Engineer: The target is a helix-turn-helix domain-containing protein from Bacteroidota, possibly just one domain of it: MNHLNRAVKEATGKPTTVHIAERIIGEAKALLHHTSWSTAEIAYSLGFEYPTYFNNFFKKHTGTTPLAFRKAT

The starting binder is an antibody Fv: VH: EVQLVESGGGLVKPGGSLRLSCAASGFAFRTKSMHWVRQAPGKGLEWVSSITGLMESAYYADSVKGRFTISRDNSGNSLFLQMNSLRVEDTAVYYCARELFRIRRNGIITTLDNWGQGTLVTVSS VL: QSVLTQTPSASGTPGQRVTISCSGSRSNIGGNDVYWFQQFPGAAPQLLIYRNDKRPSGVPARFSGSKSDTSASLAISGLRSEDEAHYYCAAYDSSTKRQVFGGGTKVTVL

Predicted complex (target, then binder):
């Protein structure tokens, strides 16, 4: 069972495929590195209805919060 | 208002090349996956290629793999399709389309919500 | 070659109900939501139904979608002459990691 499918289900109430989730995480990391956008702005741009869905999703997939990820790099 | 405008279509002989362009406006282009979908005269829709936003990961239908290259210029809000080694069966109207992707409480939306008007490519001797 | 199988045509007189079928597999319709597009002659496709049965703003209530197992259906109740168009089903296919389309259904209003 894929960590990401579980994380997305918790945020959205439905499972997602590994490929969709990998796309989301890859785009999220790129936005965190290449923009000064807030985590809320990133969440909305990626299609998340609420920033908390994005924060939970990112943390479960990567092991860290979006803000901590940005700071470490 | 979301707008997608294709250009670069025309008449070309088999074995030739064309480069299609799609000018995008009215949305945050660099964060959206973009698609090329074609429609041969009198036929249905056929997915051709897609590319993700900042990562620019490209995907191709088997029928065009190795001959077509999708790319994007995020600073210029433009999507491209380089078509090489063109064949008669590549004759079609080529549409640029934006992927709608939303993660909501009750599910995920993933579809093509905005389409350009299309540009005609004719491959003929 | 379409991945999803649609009935190629359907017809009715004004006021009638027309139903269009779309058949797929577990990797597409079975596991993912179905979308429908309407295409008028000479025009680009437009989104008609999303997530199996939901209508975007501006789409009349006489258009309805449904999904059961690996199949989907679009119904047009109260058929009108302006409904004469091609209709395509679509879904994400998890095995090929891409959008797949049906072959299209031409609806004719008699």

Where does it sit?

Analyst: Mainly against the target's helical stretch from H19 to L31, and loop residues W37 and G47 to E49. H: and L: mark the binder's heavy and light chains, each numbered sequentially; target residues have no prefix. Every structure and outcome here is a model's prediction, plausible but untested by experiment.

Engineer: H:S33 in CDR-H1 hydrogen-bonds to R23. Verdict on S to M at position 33?

Analyst: Predicted beneficial, so it is carried forward. Methionine gives up the hydrogen bond and lies against R23, probably suiting the nonpolar stem of that arginine.

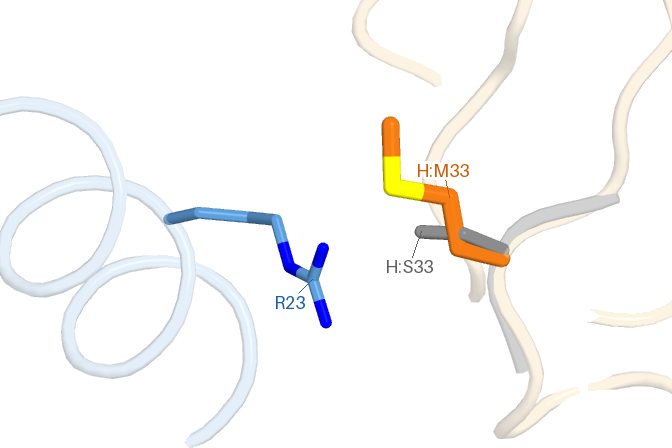
H: S to M at position 33 beside R23, with the old side chain gray, the new one orange and target residues blue. Here and below, any dashes link polar atoms that lie close in one sampled model; the text goes by what most predictions agree on, which may be fewer bonds.

Engineer: H:E99 in CDR-H3 forms a salt bridge with R23. Does E to Q at position 99 give the target a stronger partner than the best design so far?

Analyst: No, a far weaker one is predicted, with no reliable placement on the target. Glutamine is similar in size but neutral, so the charge seems essential.

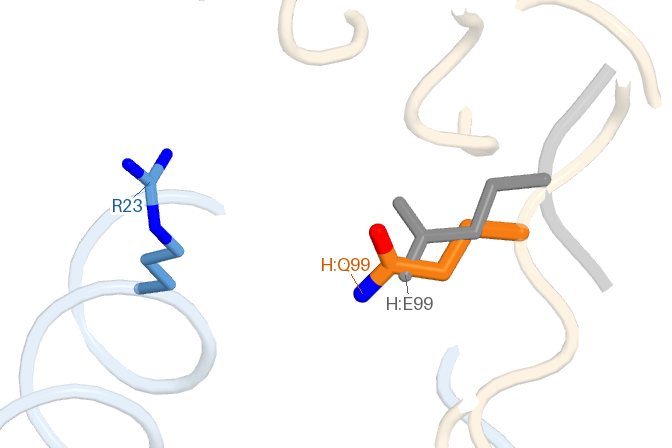
H: E to Q at position 99, with R23.

Engineer: H:L54 in CDR-H2 touches A30 and L31, and its backbone bonds to E27. The backbone of H:R105 bonds to E49. Do L to D at position 54 and R to Q at position 105 improve binding?

Analyst: No, predicted binding is much worse, and the model cannot settle on an arrangement. Aspartate may fit badly between a greasy patch and acidic E27, but either change could be responsible.

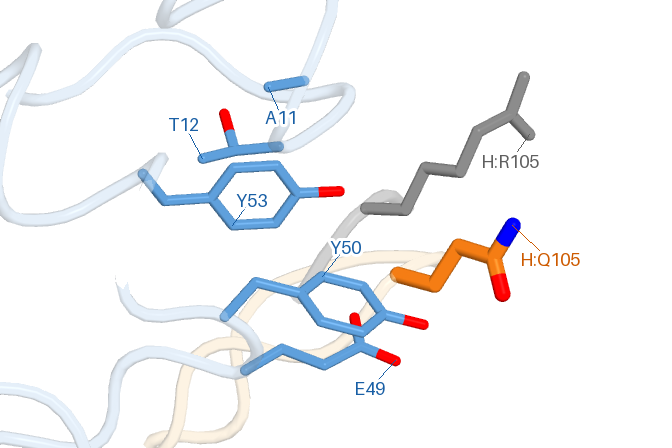
H: R to Q at position 105, overlaid on the earlier pose, with E49, Y50 and Y53.

Engineer: L:Y92 in CDR-L3 rests on I20. Will the variant with Y to W at position 92 bind worse?

Analyst: No, about equally in the prediction, and it is not kept. Tryptophan reaches H19 while H:Y59 and L:K97 lose it, perhaps an even trade.

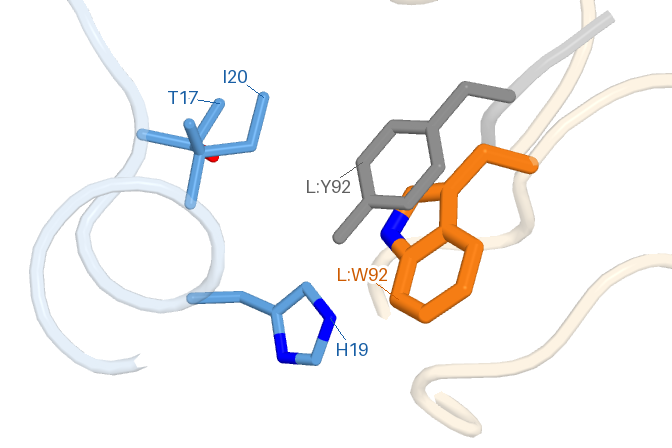
L: Y to W at position 92, with T17, H19 and I20.

Engineer: The backbone of H:G53 bonds to E27, and L:Y92 still meets I20. Verdict on G to H at position 53 with Y to I at position 92?

Analyst: Predicted highly detrimental, leaving no dependable pose. Histidine may crowd a turn that needs glycine, though the light-chain change clouds that inference.

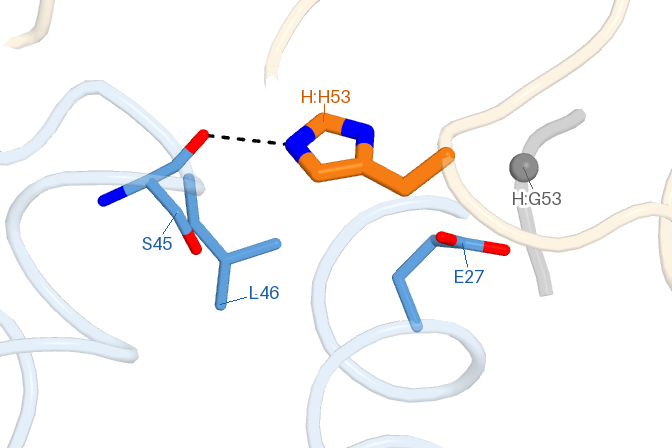
H: G to H at position 53, with E27, S45 and L46.

Engineer: H:A28 has no stable contact, while H:F101 covers I20, R23 and I24. Do A to I at position 28 and F to V at position 101 make a stronger partner?

Analyst: Yes, a stronger one by prediction, and both stay. H:I28 only grazes W37, and H:V101 brushes L46 and G47. H:R30 gains W37 and H:I103 gains I24 and G47, although H:Y59 leaves H19 and H:R105 loses its E49 bond. Removing the ring may let CDR-H3 settle differently, but neither change is tested alone.

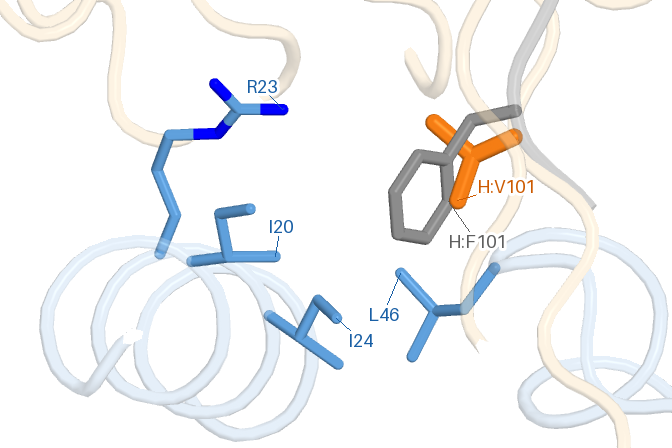
H: F to V at position 101, with I20, R23, I24 and L46.

Engineer: H:R30 now leans on W37, and H:L54 still touches A30 and L31. Do R to I at position 30 and L to I at position 54 help binding?

Analyst: Yes, predicted binding goes up, and both are adopted. The isoleucines keep those contacts, and H:I54 also nestles against E27. H:T31 and H:K32 gain hydrogen bonds to the S45 backbone, and H:I108 reaches T17. Together, the compact branched side chains may seat the loops better.

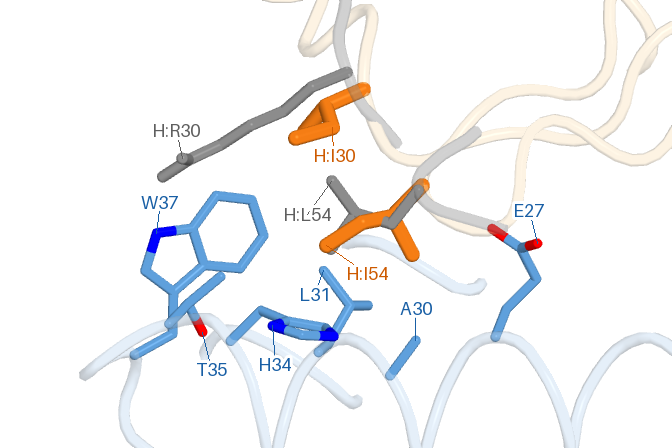
H: R to I at position 30 and L to I at position 54, with E27, A30, L31 and W37.

Engineer: H:I54 covers E27, A30 and L31; neighboring H:M55 covers G26, E27 and A30. Will I to N at position 54 with M to N at position 55 bind worse?

Analyst: Yes, far worse in the model. H:N54 retains only E27, and H:N55 has no lasting contact. H:I103 gains Y53, but H:T52 loses its E27 bond and H:I108 leaves T17. Polar amides probably suit this largely nonpolar patch poorly.

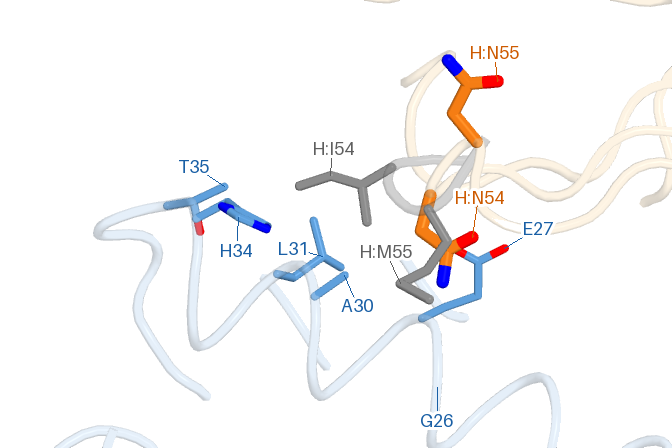
H: I to N at position 54 and M to N at position 55, with G26, E27, A30 and L31.

Engineer: H:I30 sits against W37. Verdict on I to Y at position 30?

Analyst: Strongly detrimental, as predicted. Tyrosine still meets W37, but H:T31 loses L31, and the bonds from H:T31 and H:K32 to S45 vanish. The ring likely displaces CDR-H1.

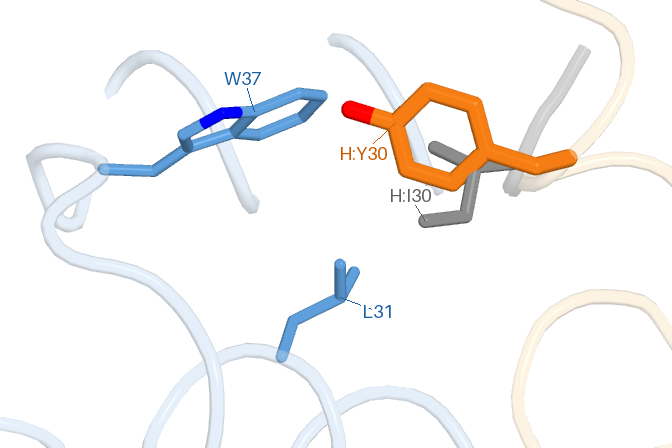
H: I to Y at position 30, with L31 and W37.

Engineer: H:E99 pairs with R23, and L:G31 in CDR-L1 skims P15. Do E to S at position 99 and G to N at position 31 make a stronger partner?

Analyst: No, a much weaker one is expected, with no trustworthy placement. Losing the acid could explain it, as with glutamine, so this says little about L:N31.

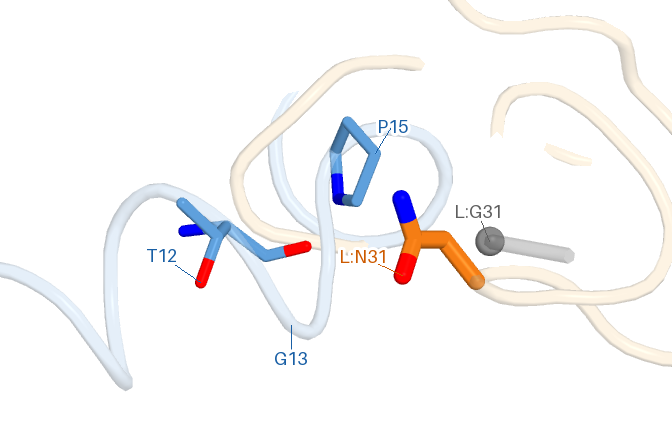
L: G to N at position 31, overlaid on the earlier pose, with T12, G13 and P15.

Engineer: H:M55 spans G26, E27 and A30, and L:Y92 now touches T16. Do M to H at position 55 and Y to D at position 92 improve binding?

Analyst: No, modelled binding falls sharply, and the binder shifts. H:H55 keeps only its backbone bond to E27. L:D92 touches T16 and hydrogen-bonds to T17, but L:N32 loses its T16 bond. The new polar contacts apparently cannot offset the disruption, whichever change causes it.

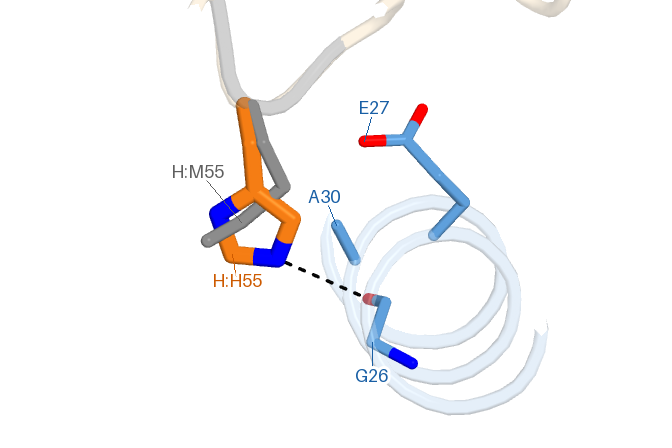
H: M to H at position 55, with the old binder overlaid on the new pose, near G26, E27 and A30.

Engineer: H:E99 has its salt bridge, and L:N32 hydrogen-bonds to T16. Will E to R at position 99 with N to L at position 32 bind worse?

Analyst: Yes, far worse by prediction. H:R99 finds no steady partner. L:L32 lies against T16 and T17, and the L:G31 backbone bonds to T16, but H:I108, H:T110 and L:Y92 lose contacts. A positive charge facing R23 is the likeliest cause.

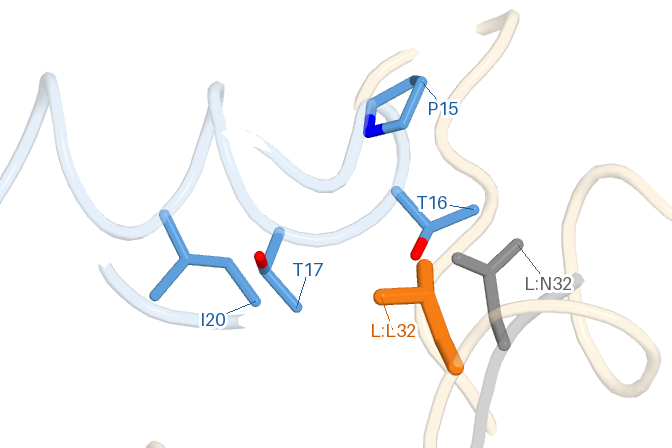
L: N to L at position 32, with P15, T16, T17 and I20.

Engineer: H:T52 touches R23 and hydrogen-bonds to E27; H:I108 meets T17 and I20. Verdict on T to W at position 52 with I to Y at position 108?

Analyst: Predicted detrimental. H:W52 keeps R23 but loses E27, while H:Y108 additionally reaches A21 and F57. Either ring may be too bulky; the contacts don't settle it.

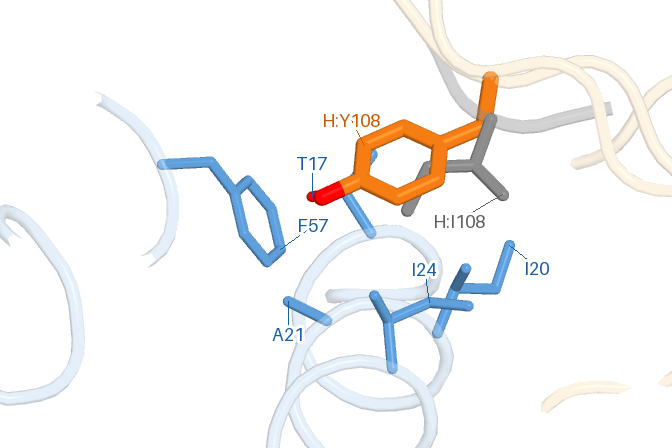
H: I to Y at position 108, with T17, I20, A21 and F57.

Engineer: H:I103 lies against I24, G47 and F48, with backbone bonds to G47 and E49. Does I to L at position 103, plus T to M at position 52 beside R23 and E27, make a stronger partner?

Analyst: No, an equivalent one is predicted, so neither stays. Leucine preserves those contacts and adds F57, while H:M55 loses A30. H:M52 touches R23 and E27 without the hydrogen bond, suggesting that bond is replaceable.

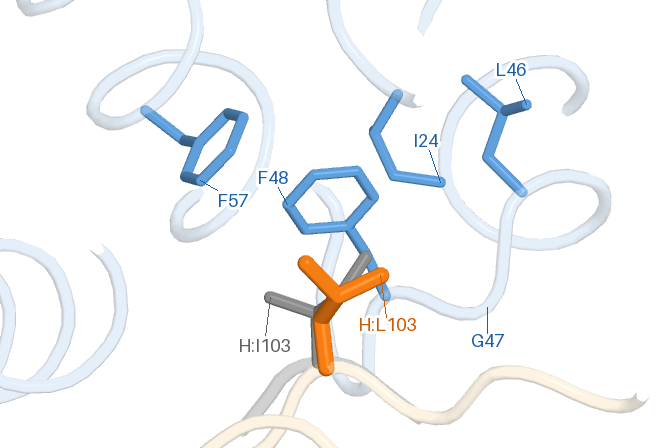
H: I to L at position 103, with I24, G47, F48 and F57.

Engineer: H:M55 still spans G26, E27 and A30; L:Q99 has no persistent contact. Do M to V at position 55 and Q to Y at position 99 help binding?

Analyst: Yes, computed binding goes up, and both are kept. Valine holds only E27, including the backbone bond, and L:Y99 makes no regular contact either. The contacts don't explain the gain, but methionine's reach appears unnecessary.

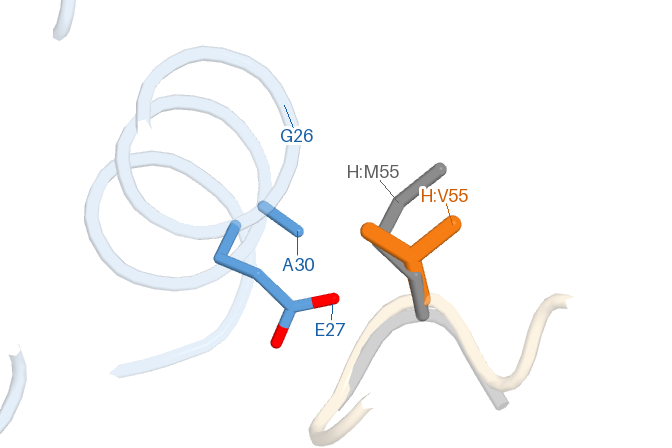
H: M to V at position 55, with G26, E27 and A30.

Engineer: L:G31 now skims K14, and L:Y92 touches T16. Will G to L at position 31 with Y to W at position 92 bind worse?

Analyst: No, about equally in the model, so both are dropped. Leucine only brushes K14 and P15, and tryptophan keeps T16. Extra bulk seems to add little at this edge.

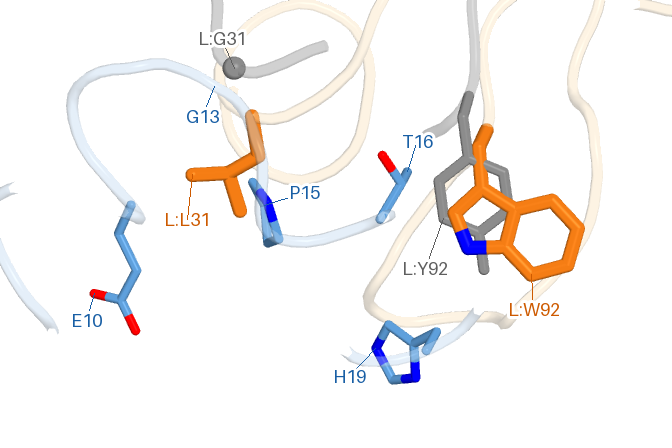
L: G to L at position 31 and Y to W at position 92, with P15, T16 and H19.

Engineer: Which design comes out best?

Analyst: The one carrying H:I28, H:I30, H:M33, H:I54, H:V55, H:V101 and L:Y99, predicted to be far better than the start, with a confidently modelled interface: VH: EVQLVESGGGLVKPGGSLRLSCAASGFIFITKMMHWVRQAPGKGLEWVSSITGIVESAYYADSVKGRFTISRDNSGNSLFLQMNSLRVEDTAVYYCARELVRIRRNGIITTLDNWGQGTLVTVSS VL: QSVLTQTPSASGTPGQRVTISCSGSRSNIGGNDVYWFQQFPGAAPQLLIYRNDKRPSGVPARFSGSKSDTSASLAISGLRSEDEAHYYCAAYDSSTKRYVFGGGTKVTVL

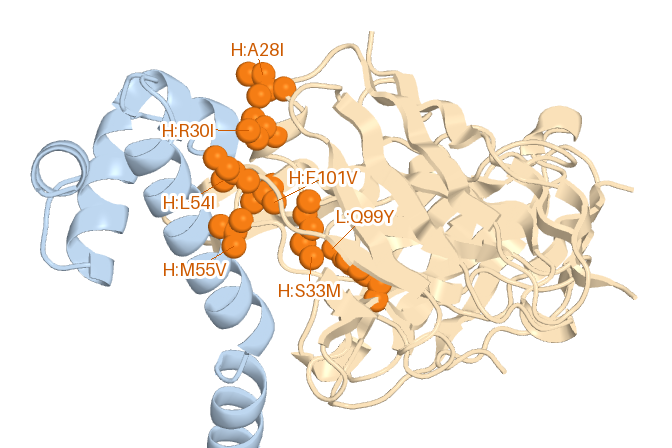
The final complex, with the target pale blue, the binder pale orange and changed side chains as orange spheres.

Engineer: What does this target want from a binder?

Analyst: The predictions favor an acid at H:99 facing R23, with methionine at H:33 alongside. They favor backbone bonds from H:53 to H:55 gripping E27, with glycine followed by branched nonpolar residues, H:54 covering A30 and L31. Isoleucine at H:30 suits W37 and leaves H:T31 and H:K32 bonded to S45. An aliphatic residue at H:103 fits against I24 and F48, its backbone paired with G47.

They disfavor removing the H:99 charge or putting tyrosine at H:30. Less certainly, since these come in pairs, avoid polar residues at H:54 and H:55, histidine at H:53, large rings at H:52 and H:108 together, and nonaromatic residues at L:92. More contacts alone do not make a better predicted binder.